The binder covers a largely helical face of a plasmid stabilization protein from Flavobacterium sp. One helix on this face presents both nonpolar and charged side chains, and beside it lie a short loop, part of a second helix and a hydrophobic stretch of strand. The binder is a nanobody, numbered sequentially along its chain rather than by an antibody scheme.

Target sequence: MEIIFMNSYLRALKKIKNADLILDLNKAIENVENAVTFSEILNVKKLSGFSNCYRIKVNNYRIGLVLDNNVITFVQFEHRKDIYKKFP

Starting nanobody: QVQLQESGGGLVQAGGSLRLSCAASGTTSGIRSYGWYRQAPGKERELVAGIFPYDVPWYADSVKSRFTISRDNAKNTVYLQMNSLKPEDTAVYYCAARKPLSDDPAYWGQGTQVTVSS

The predicted pose of the binder on its target:
Amino acid sequence: MEIIFMNSYLRALKKIKNADLILDLNKAIENVENAVTFSEILNVKKLSGFSNCYRIKVNNYRIGLVLDNNVITFVQFEHRKDIYKKFP
Amino acid sequence: QVQLQESGGGLVQAGGSLRLSCAASGTTSGIRSYGWYRQAPGKERELVAGIFPYDVPWYADSVKSRFTISRDNAKNTVYLQMNSLKPEDTAVYYCAARKPLSDDPAYWGQGTQVTVSS
């Protein structure tokens, strides 16, 4: 699958202090990259009330995604308690 | 099989700079991420900087803003620019590479000593 990273996502990554979390996040990215179809992506869930907005679970954190024309845009990364304040 | 060779270590005064290089050879086309780890005497090996798929960098808080990781894909080489060095940065520095979807690095260099004197 084609991947795009928004600056909001990249800025969130710079705040990660835990090395294990960054490694787990990269495994999630590799899972998305290796998926042939969106349905093959692990730990993904569609957000109610929004078109083409999804999240991926990584430990207690969430990746906010937008799917458009088989391109996956990584929009946000935040703790599960805070992600929906910033995404969508 | 992937071989990693570090270079650029040495003795430097506090406040100084060093640039480490990690030359990768062998079947490197599947390697998407590299990391610089360090190990001080009596301490566990720790990840201090990583370069991940799509050249996304990450840094440990102890080195953030002072260290910069980069790579030159044409040379299959990963660099660690270390500025404003402190005695606490004294360690053996290791380059490591991960196979896709692996929890741990599969390939390690031999290590290069960095010693920062006050």

At the start, the binder's CDR2 covers the target's nonpolar residues, CDR1 and CDR3 form salt bridges with target K27, E30 and E33, and the framework reaches target K14, K17 and A19. All structures and outcomes here are computed, and none has been tested in the lab. Each variant is made from, and compared with, the baseline, meaning the best design so far.

## Variant 1: S33->T

S33->T in CDR1 is predicted to be neutral. The serine has no consistent contact with the target, while threonine forms a hydrogen bond to target N26. The extra bond brings no evident gain, and the serine stays.

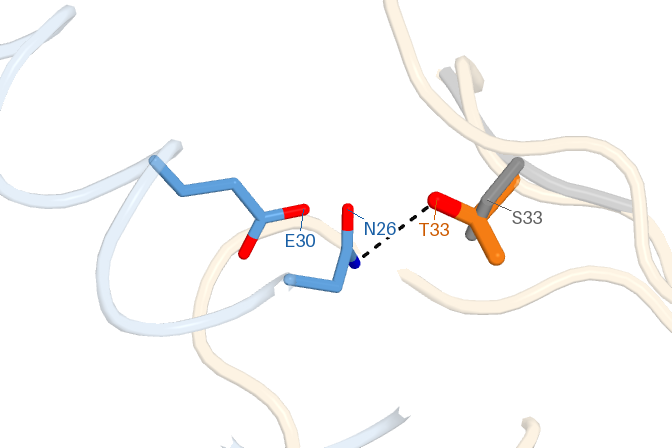
S33->T near target N26 and E30, with the old side chain gray, the new one orange and target residues blue. Each close-up shows one of several predicted models, with close polar atoms joined by dashes; the text goes by what most predictions agree on, which may be fewer bonds.

## Variant 2: R32->F/D103->T

With R32->F/D103->T, predicted affinity falls. In the baseline, R32 in CDR1 forms a salt bridge with target E33, and D103 in CDR3 forms one with target K27. Neither replacement carries a charge, and the variant cannot be placed reliably on the target. This pair alone does not show which mutation is responsible.

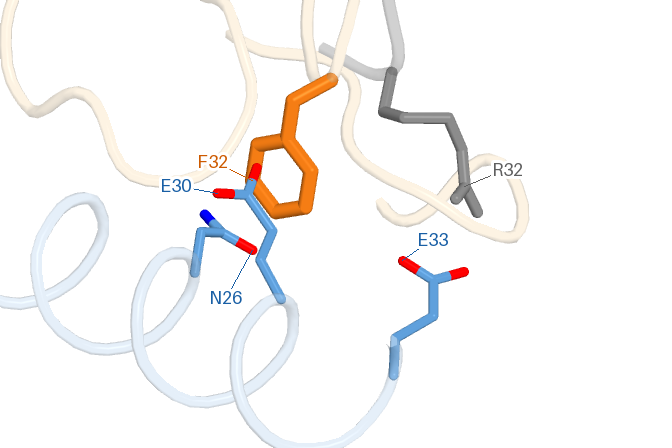
R32->F, laid onto the earlier design's pose, near target N26, E30 and E33.

## Variant 3: F52->Y/V56->A

F52->Y/V56->A in CDR2 is predicted to be harmful. F52 lies against target I22, L23 and N26, and V56 against target F5 and L10. The variant's binding mode is uncertain. A hydroxyl may fit poorly in the mostly nonpolar first site, or alanine may leave a gap in the second.

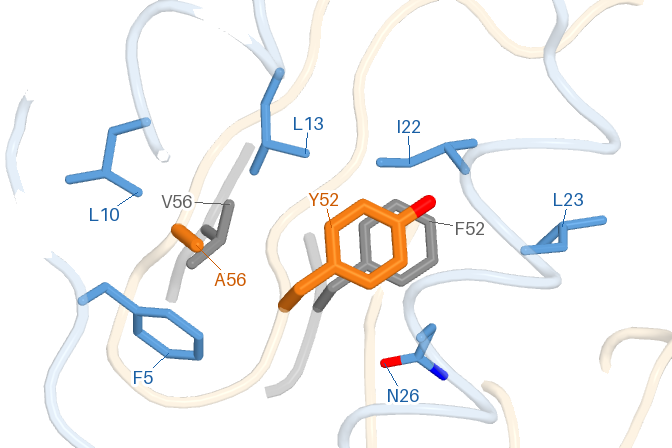
F52->Y/V56->A with target F5, L10, I22, L23 and N26.

## Variant 4: Y54->N

Y54->N is predicted to be deleterious and leaves the binder without a well-defined position. The CDR2 tyrosine rests on target I3, F5 and E33 and also hydrogen-bonds to E33. Asparagine can make hydrogen bonds too, but is probably too short and polar to cover the strand's hydrophobic side chains.

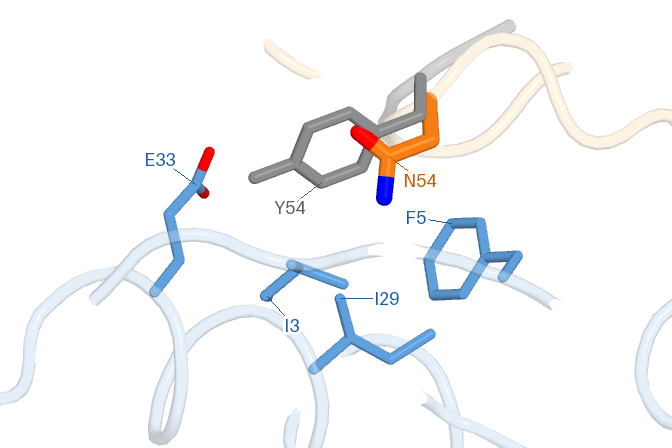
Y54->N, laid onto the earlier design's pose, near target I3, F5, I29 and E33.

## Variant 5: D103->T

D103->T on its own raises predicted affinity sharply and enters the baseline. The salt bridge with target K27 gives way to close contact with target L23, D24 and K27. A small uncharged side chain plausibly suits this spot better than a carboxylate beside the acidic D24. The result also points to R32->F as the problem in variant 2.

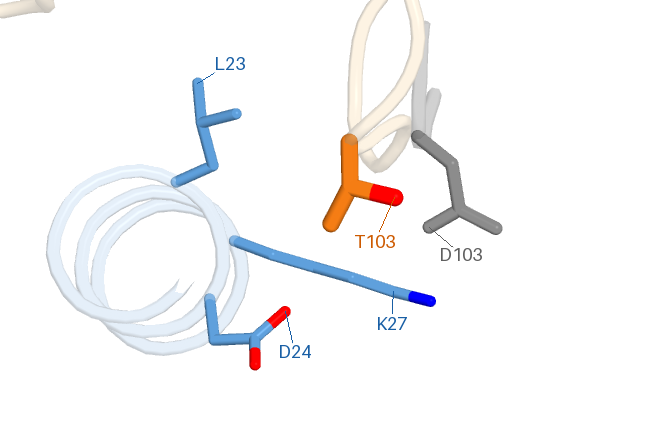
D103->T beside target L23, D24 and K27.

## Variant 6: F52->L/Y54->V

Predicted affinity falls steeply with F52->L/Y54->V, and no dependable complex emerges. The mutations remove the rings that cover target I22 and L23 on the helix and I3 and F5 on the strand, along with a hydrogen bond to target E33. Both replacements are hydrophobic, so size and shape seem to matter as well.

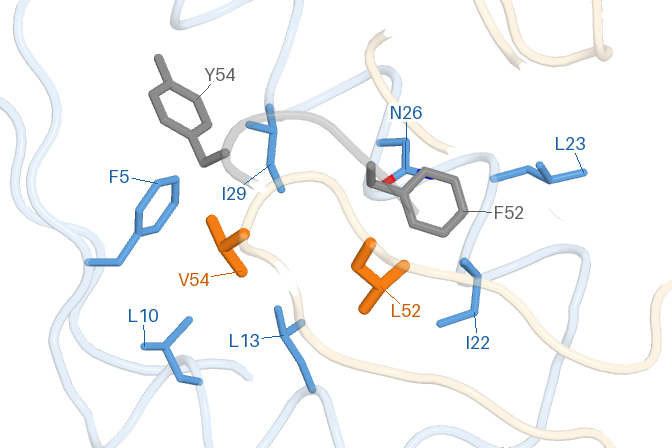
F52->L/Y54->V with target F5, I22, L23, N26 and I29.

## Variant 7: S33->T

S33->T, now in the T103 background, is predicted to be harmful. Threonine again adds a hydrogen bond to target N26, but the binder's T103 loses contact with target L23. The added methyl group may shift how the loops sit, which would explain why a once harmless mutation now carries a cost.

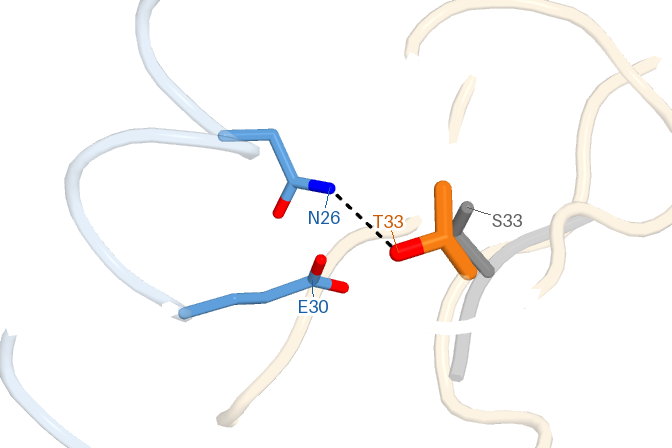
S33->T next to target N26 and E30.

## Variant 8: Y54->V/L101->I

Y54->V/L101->I is predicted to be strongly deleterious, with the binder's placement unresolved. In the baseline, L101 in CDR3 touches target E30 and N31 and hydrogen-bonds to E30 through its backbone. Isoleucine is a modest change there, so the likelier cause is losing the Y54 ring from target I3, F5 and E33.

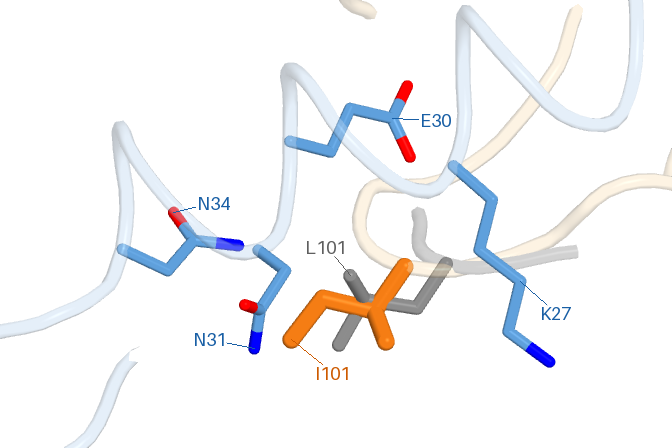
L101->I near target K27, E30, N31 and N34.

## Variant 9: P53->E

P53->E in CDR2 lowers predicted affinity. Proline sits against target E30. Glutamate keeps that contact but brings a negative charge close to both E30 and E33 on the target, and repulsion is the likely cost.

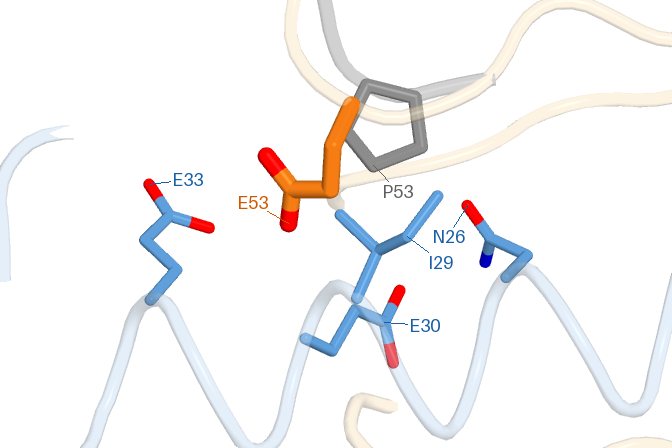
P53->E with target N26, I29, E30 and E33.

## Variant 10: L101->F

Predicted affinity is about the same with L101->F, and the leucine stays. Phenylalanine keeps the backbone hydrogen bond to target E30 and the contacts with E30 and N31, and also reaches target N34. There appears to be room for a ring, but little reward for one.

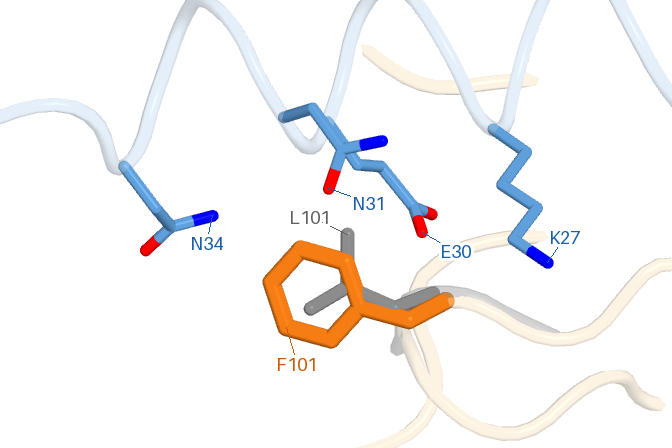
L101->F beside target K27, E30, N31 and N34.

## Variant 11: R32->K/T103->S

R32->K/T103->S is predicted to be harmless, though no improvement, and is not carried forward. Lysine preserves the salt bridge with target E33. Serine trades threonine's contacts with target L23, D24 and K27 for a hydrogen bond to D24. Each position keeps its character, one positive and the other small and uncharged.

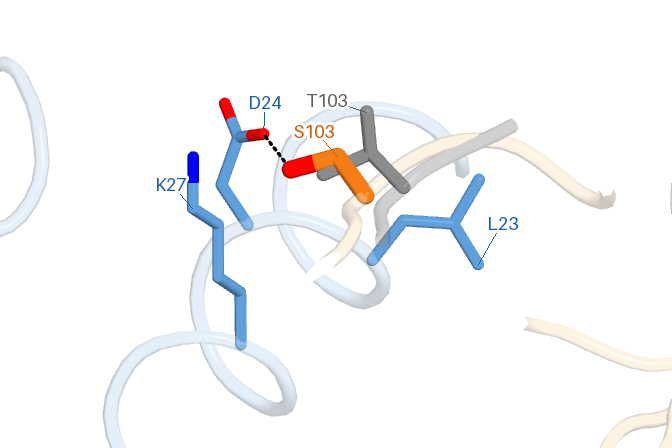
T103->S with target L23, D24 and K27.

## Variant 12: Y54->G/L101->R

Y54->G/L101->R brings a large fall in predicted affinity and no trustworthy structure. Glycine leaves nothing to cover target I3 and F5 or to reach E33. Arginine might be expected to suit the nearby target E30, but its own effect cannot be separated from the loss of the tyrosine.

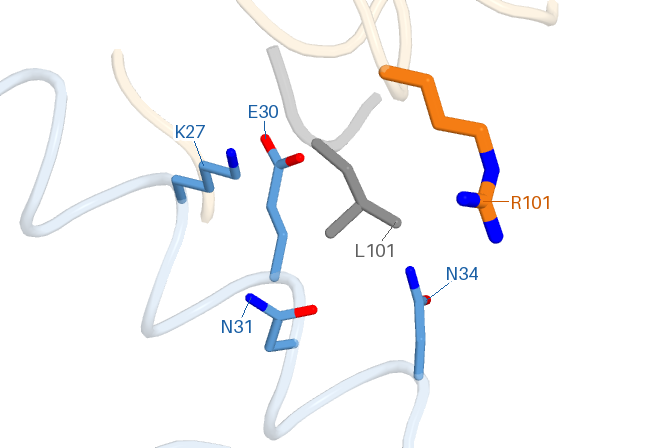
L101->R, laid onto the earlier design's pose, near target K27, E30, N31 and N34.

## Variant 13: R32->S/L101->I

R32->S/L101->I is predicted to be deleterious. Serine replaces the salt bridge to target E33 with a hydrogen bond to target E30, and the framework's D61 loses its salt bridge with target K17. Isoleucine retains leucine's contacts and adds target K27, so the lost charge pairs are the more plausible explanation.

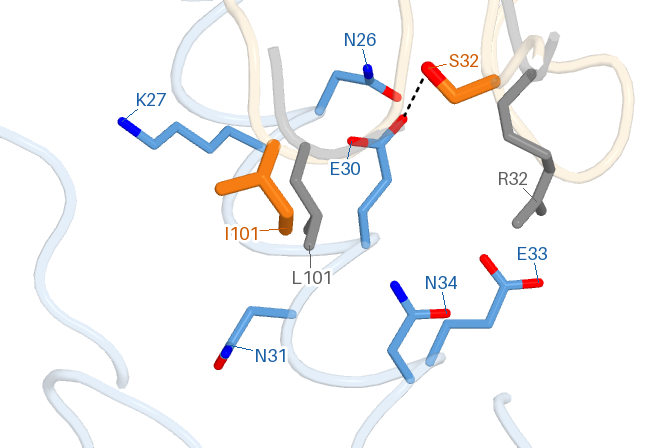
R32->S/L101->I with target K27, E30, N31 and E33.

## Variant 14: W58->Y

W58->Y in CDR2 is predicted to be very harmful, and the binder no longer settles into a clear position. Tryptophan lies against target A19 and I22 and hydrogen-bonds to the backbone of target I16. Tyrosine has a smaller ring with its donor in a different place, and probably cannot do both jobs.

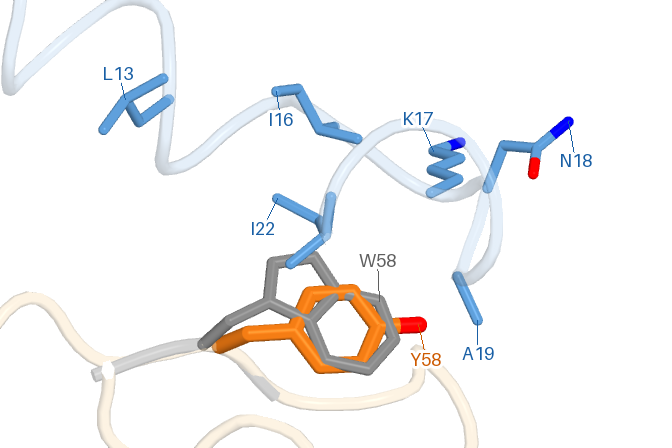
W58->Y near target I16, K17, A19 and I22.

## Variant 15: R32->K/F52->V

With R32->K/F52->V, predicted affinity falls a long way and the arrangement of the complex is unclear. Lysine at 32 keeps the salt bridge to target E33 in variant 11, so suspicion rests on the valine, which is likely too small to span target I22, L23 and N26.

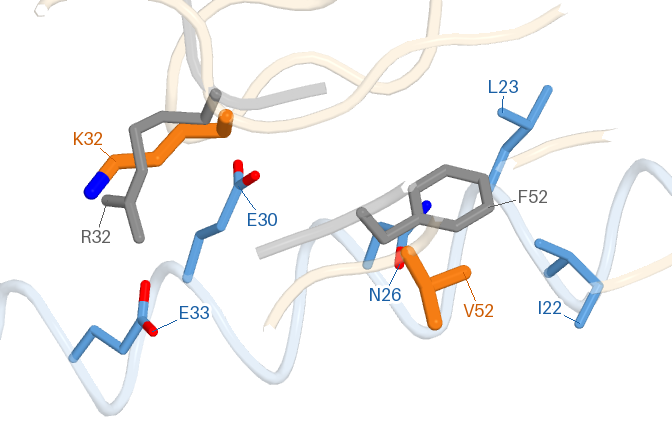
R32->K/F52->V with target I22, L23, N26, E30 and E33.

## Variant 16: F52->S

F52->S is predicted to be severely deleterious, again with no reliable binding mode. A small polar side chain would leave target I22 and L23 uncovered. As a single mutation, it isolates the importance of F52 that the earlier pairs only suggest.

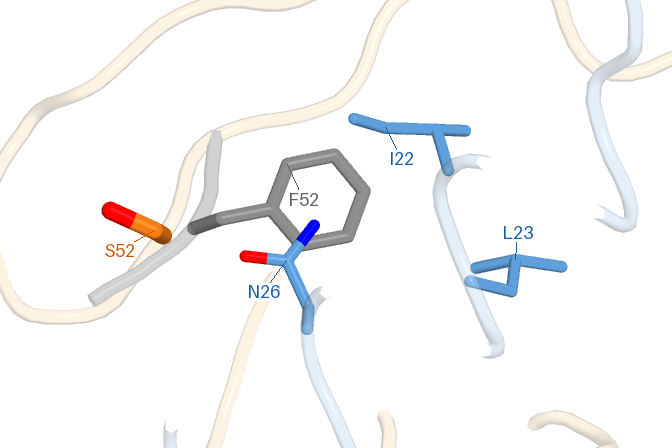
F52->S, laid onto the earlier design's pose, near target I22, L23 and N26.

## Variant 17: P53->S/V56->I

Predicted affinity rises with P53->S/V56->I, and both mutations are carried forward. Where proline rests on target E30, serine hydrogen-bonds to target N26 through both backbone and side chain. Isoleucine extends valine's contact with target F5 to L13, although the binder's Y54 loses its hydrogen bond to target E33. The polar bonds, the fuller hydrophobic contact or both could account for the gain.

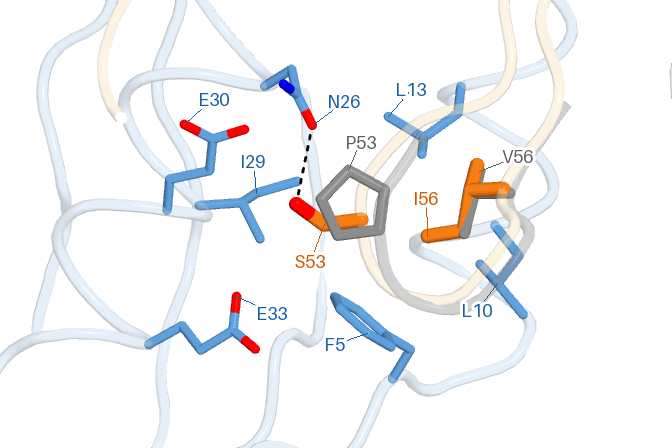
P53->S/V56->I with target F5, L10, L13, N26 and E30.

## Variant 18: P100->Y

P100->Y in CDR3 is predicted to be beneficial and joins the baseline. Proline only grazes target E30. Tyrosine lies along target E30 and N34 and hydrogen-bonds to their backbones and to target E33, apparently using surface that proline cannot reach. Elsewhere in the binder, S53 gains a hydrogen bond to E30, Y54 regains its bond to E33 and L101 reaches N34, while R32 loses contact with E30.

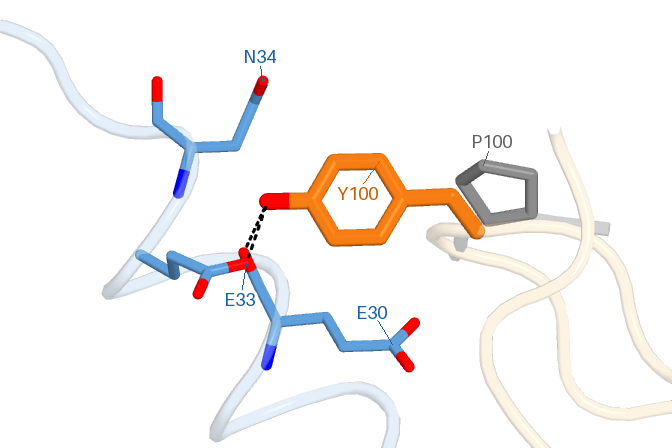
P100->Y beside target E30, E33 and N34.

## Variant 19: R98->Y/K99->Y

R98->Y/K99->Y in CDR3 is predicted to be helpful, and both mutations are kept. Y98 touches target L23, as the arginine does in the baseline. K99 only brushes target E30, and Y99 has no lasting target contact. The binder's S33 gains a hydrogen bond to target N26, while L101 loses contact with target N34. These small shifts do not clearly explain the gain or assign it to either mutation.

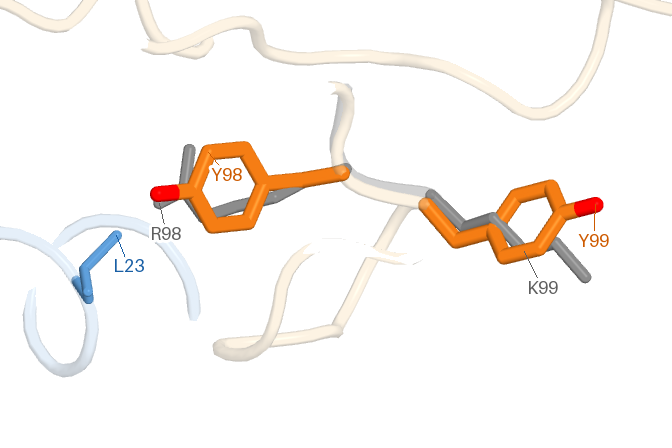
R98->Y/K99->Y with target L23.

## The final design and what the target favors

The best design overall is variant 19, which carries P53->S/V56->I/R98->Y/K99->Y/P100->Y/D103->T. Its modelled interface is confident, and its predicted affinity is far above that of the starting nanobody.

Final nanobody: QVQLQESGGGLVQAGGSLRLSCAASGTTSGIRSYGWYRQAPGKERELVAGIFSYDIPWYADSVKSRFTISRDNAKNTVYLQMNSLKPEDTAVYYCAAYYYLSTDPAYWGQGTQVTVSS

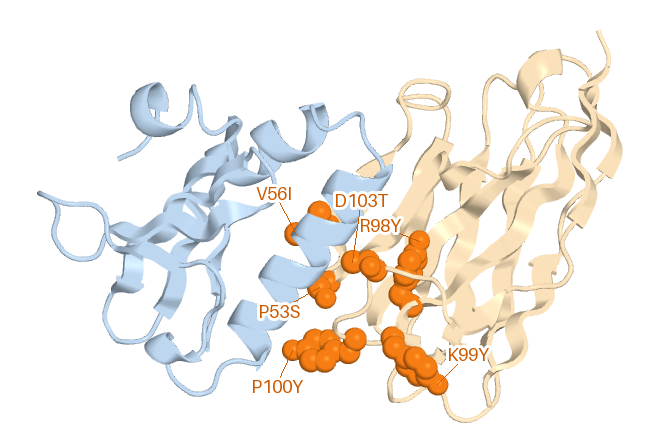
The whole final complex, with the target pale blue, the binder pale orange and side chains that differ from the start as orange spheres.

The predictions favor three aromatic residues in CDR2 as the core of the interface: F52 over target I22, L23 and N26, Y54 over target I3, F5 and I29 with a hydrogen bond to E33, and W58 at target I16, A19 and I22. Every variant that replaces one of them loses predicted affinity, even when the replacement is another aromatic. Next to them, isoleucine at 56 and serine at 53 are favored as a pair, one covering target F5, L10 and L13 and the other bonding to target N26 and E30.

Around this core, the predictions favor a positive charge at binder position 32 for target E33, a tyrosine at 100 reaching target E30, E33 and N34, and a small uncharged residue at 103 near target L23, D24 and K27. Position 101 accepts leucine or phenylalanine, perhaps because its hydrogen bond comes from the backbone. Tyrosines at 98 and 99 help together, for unclear reasons.

They argue against shrinking the CDR2 rings, adding a methyl group at 33, or placing an acidic side chain at 53 or 103, close to the target's own acidic residues. An individual salt bridge or extra hydrogen bond is a poor guide here unless the side chain also suits its neighbors.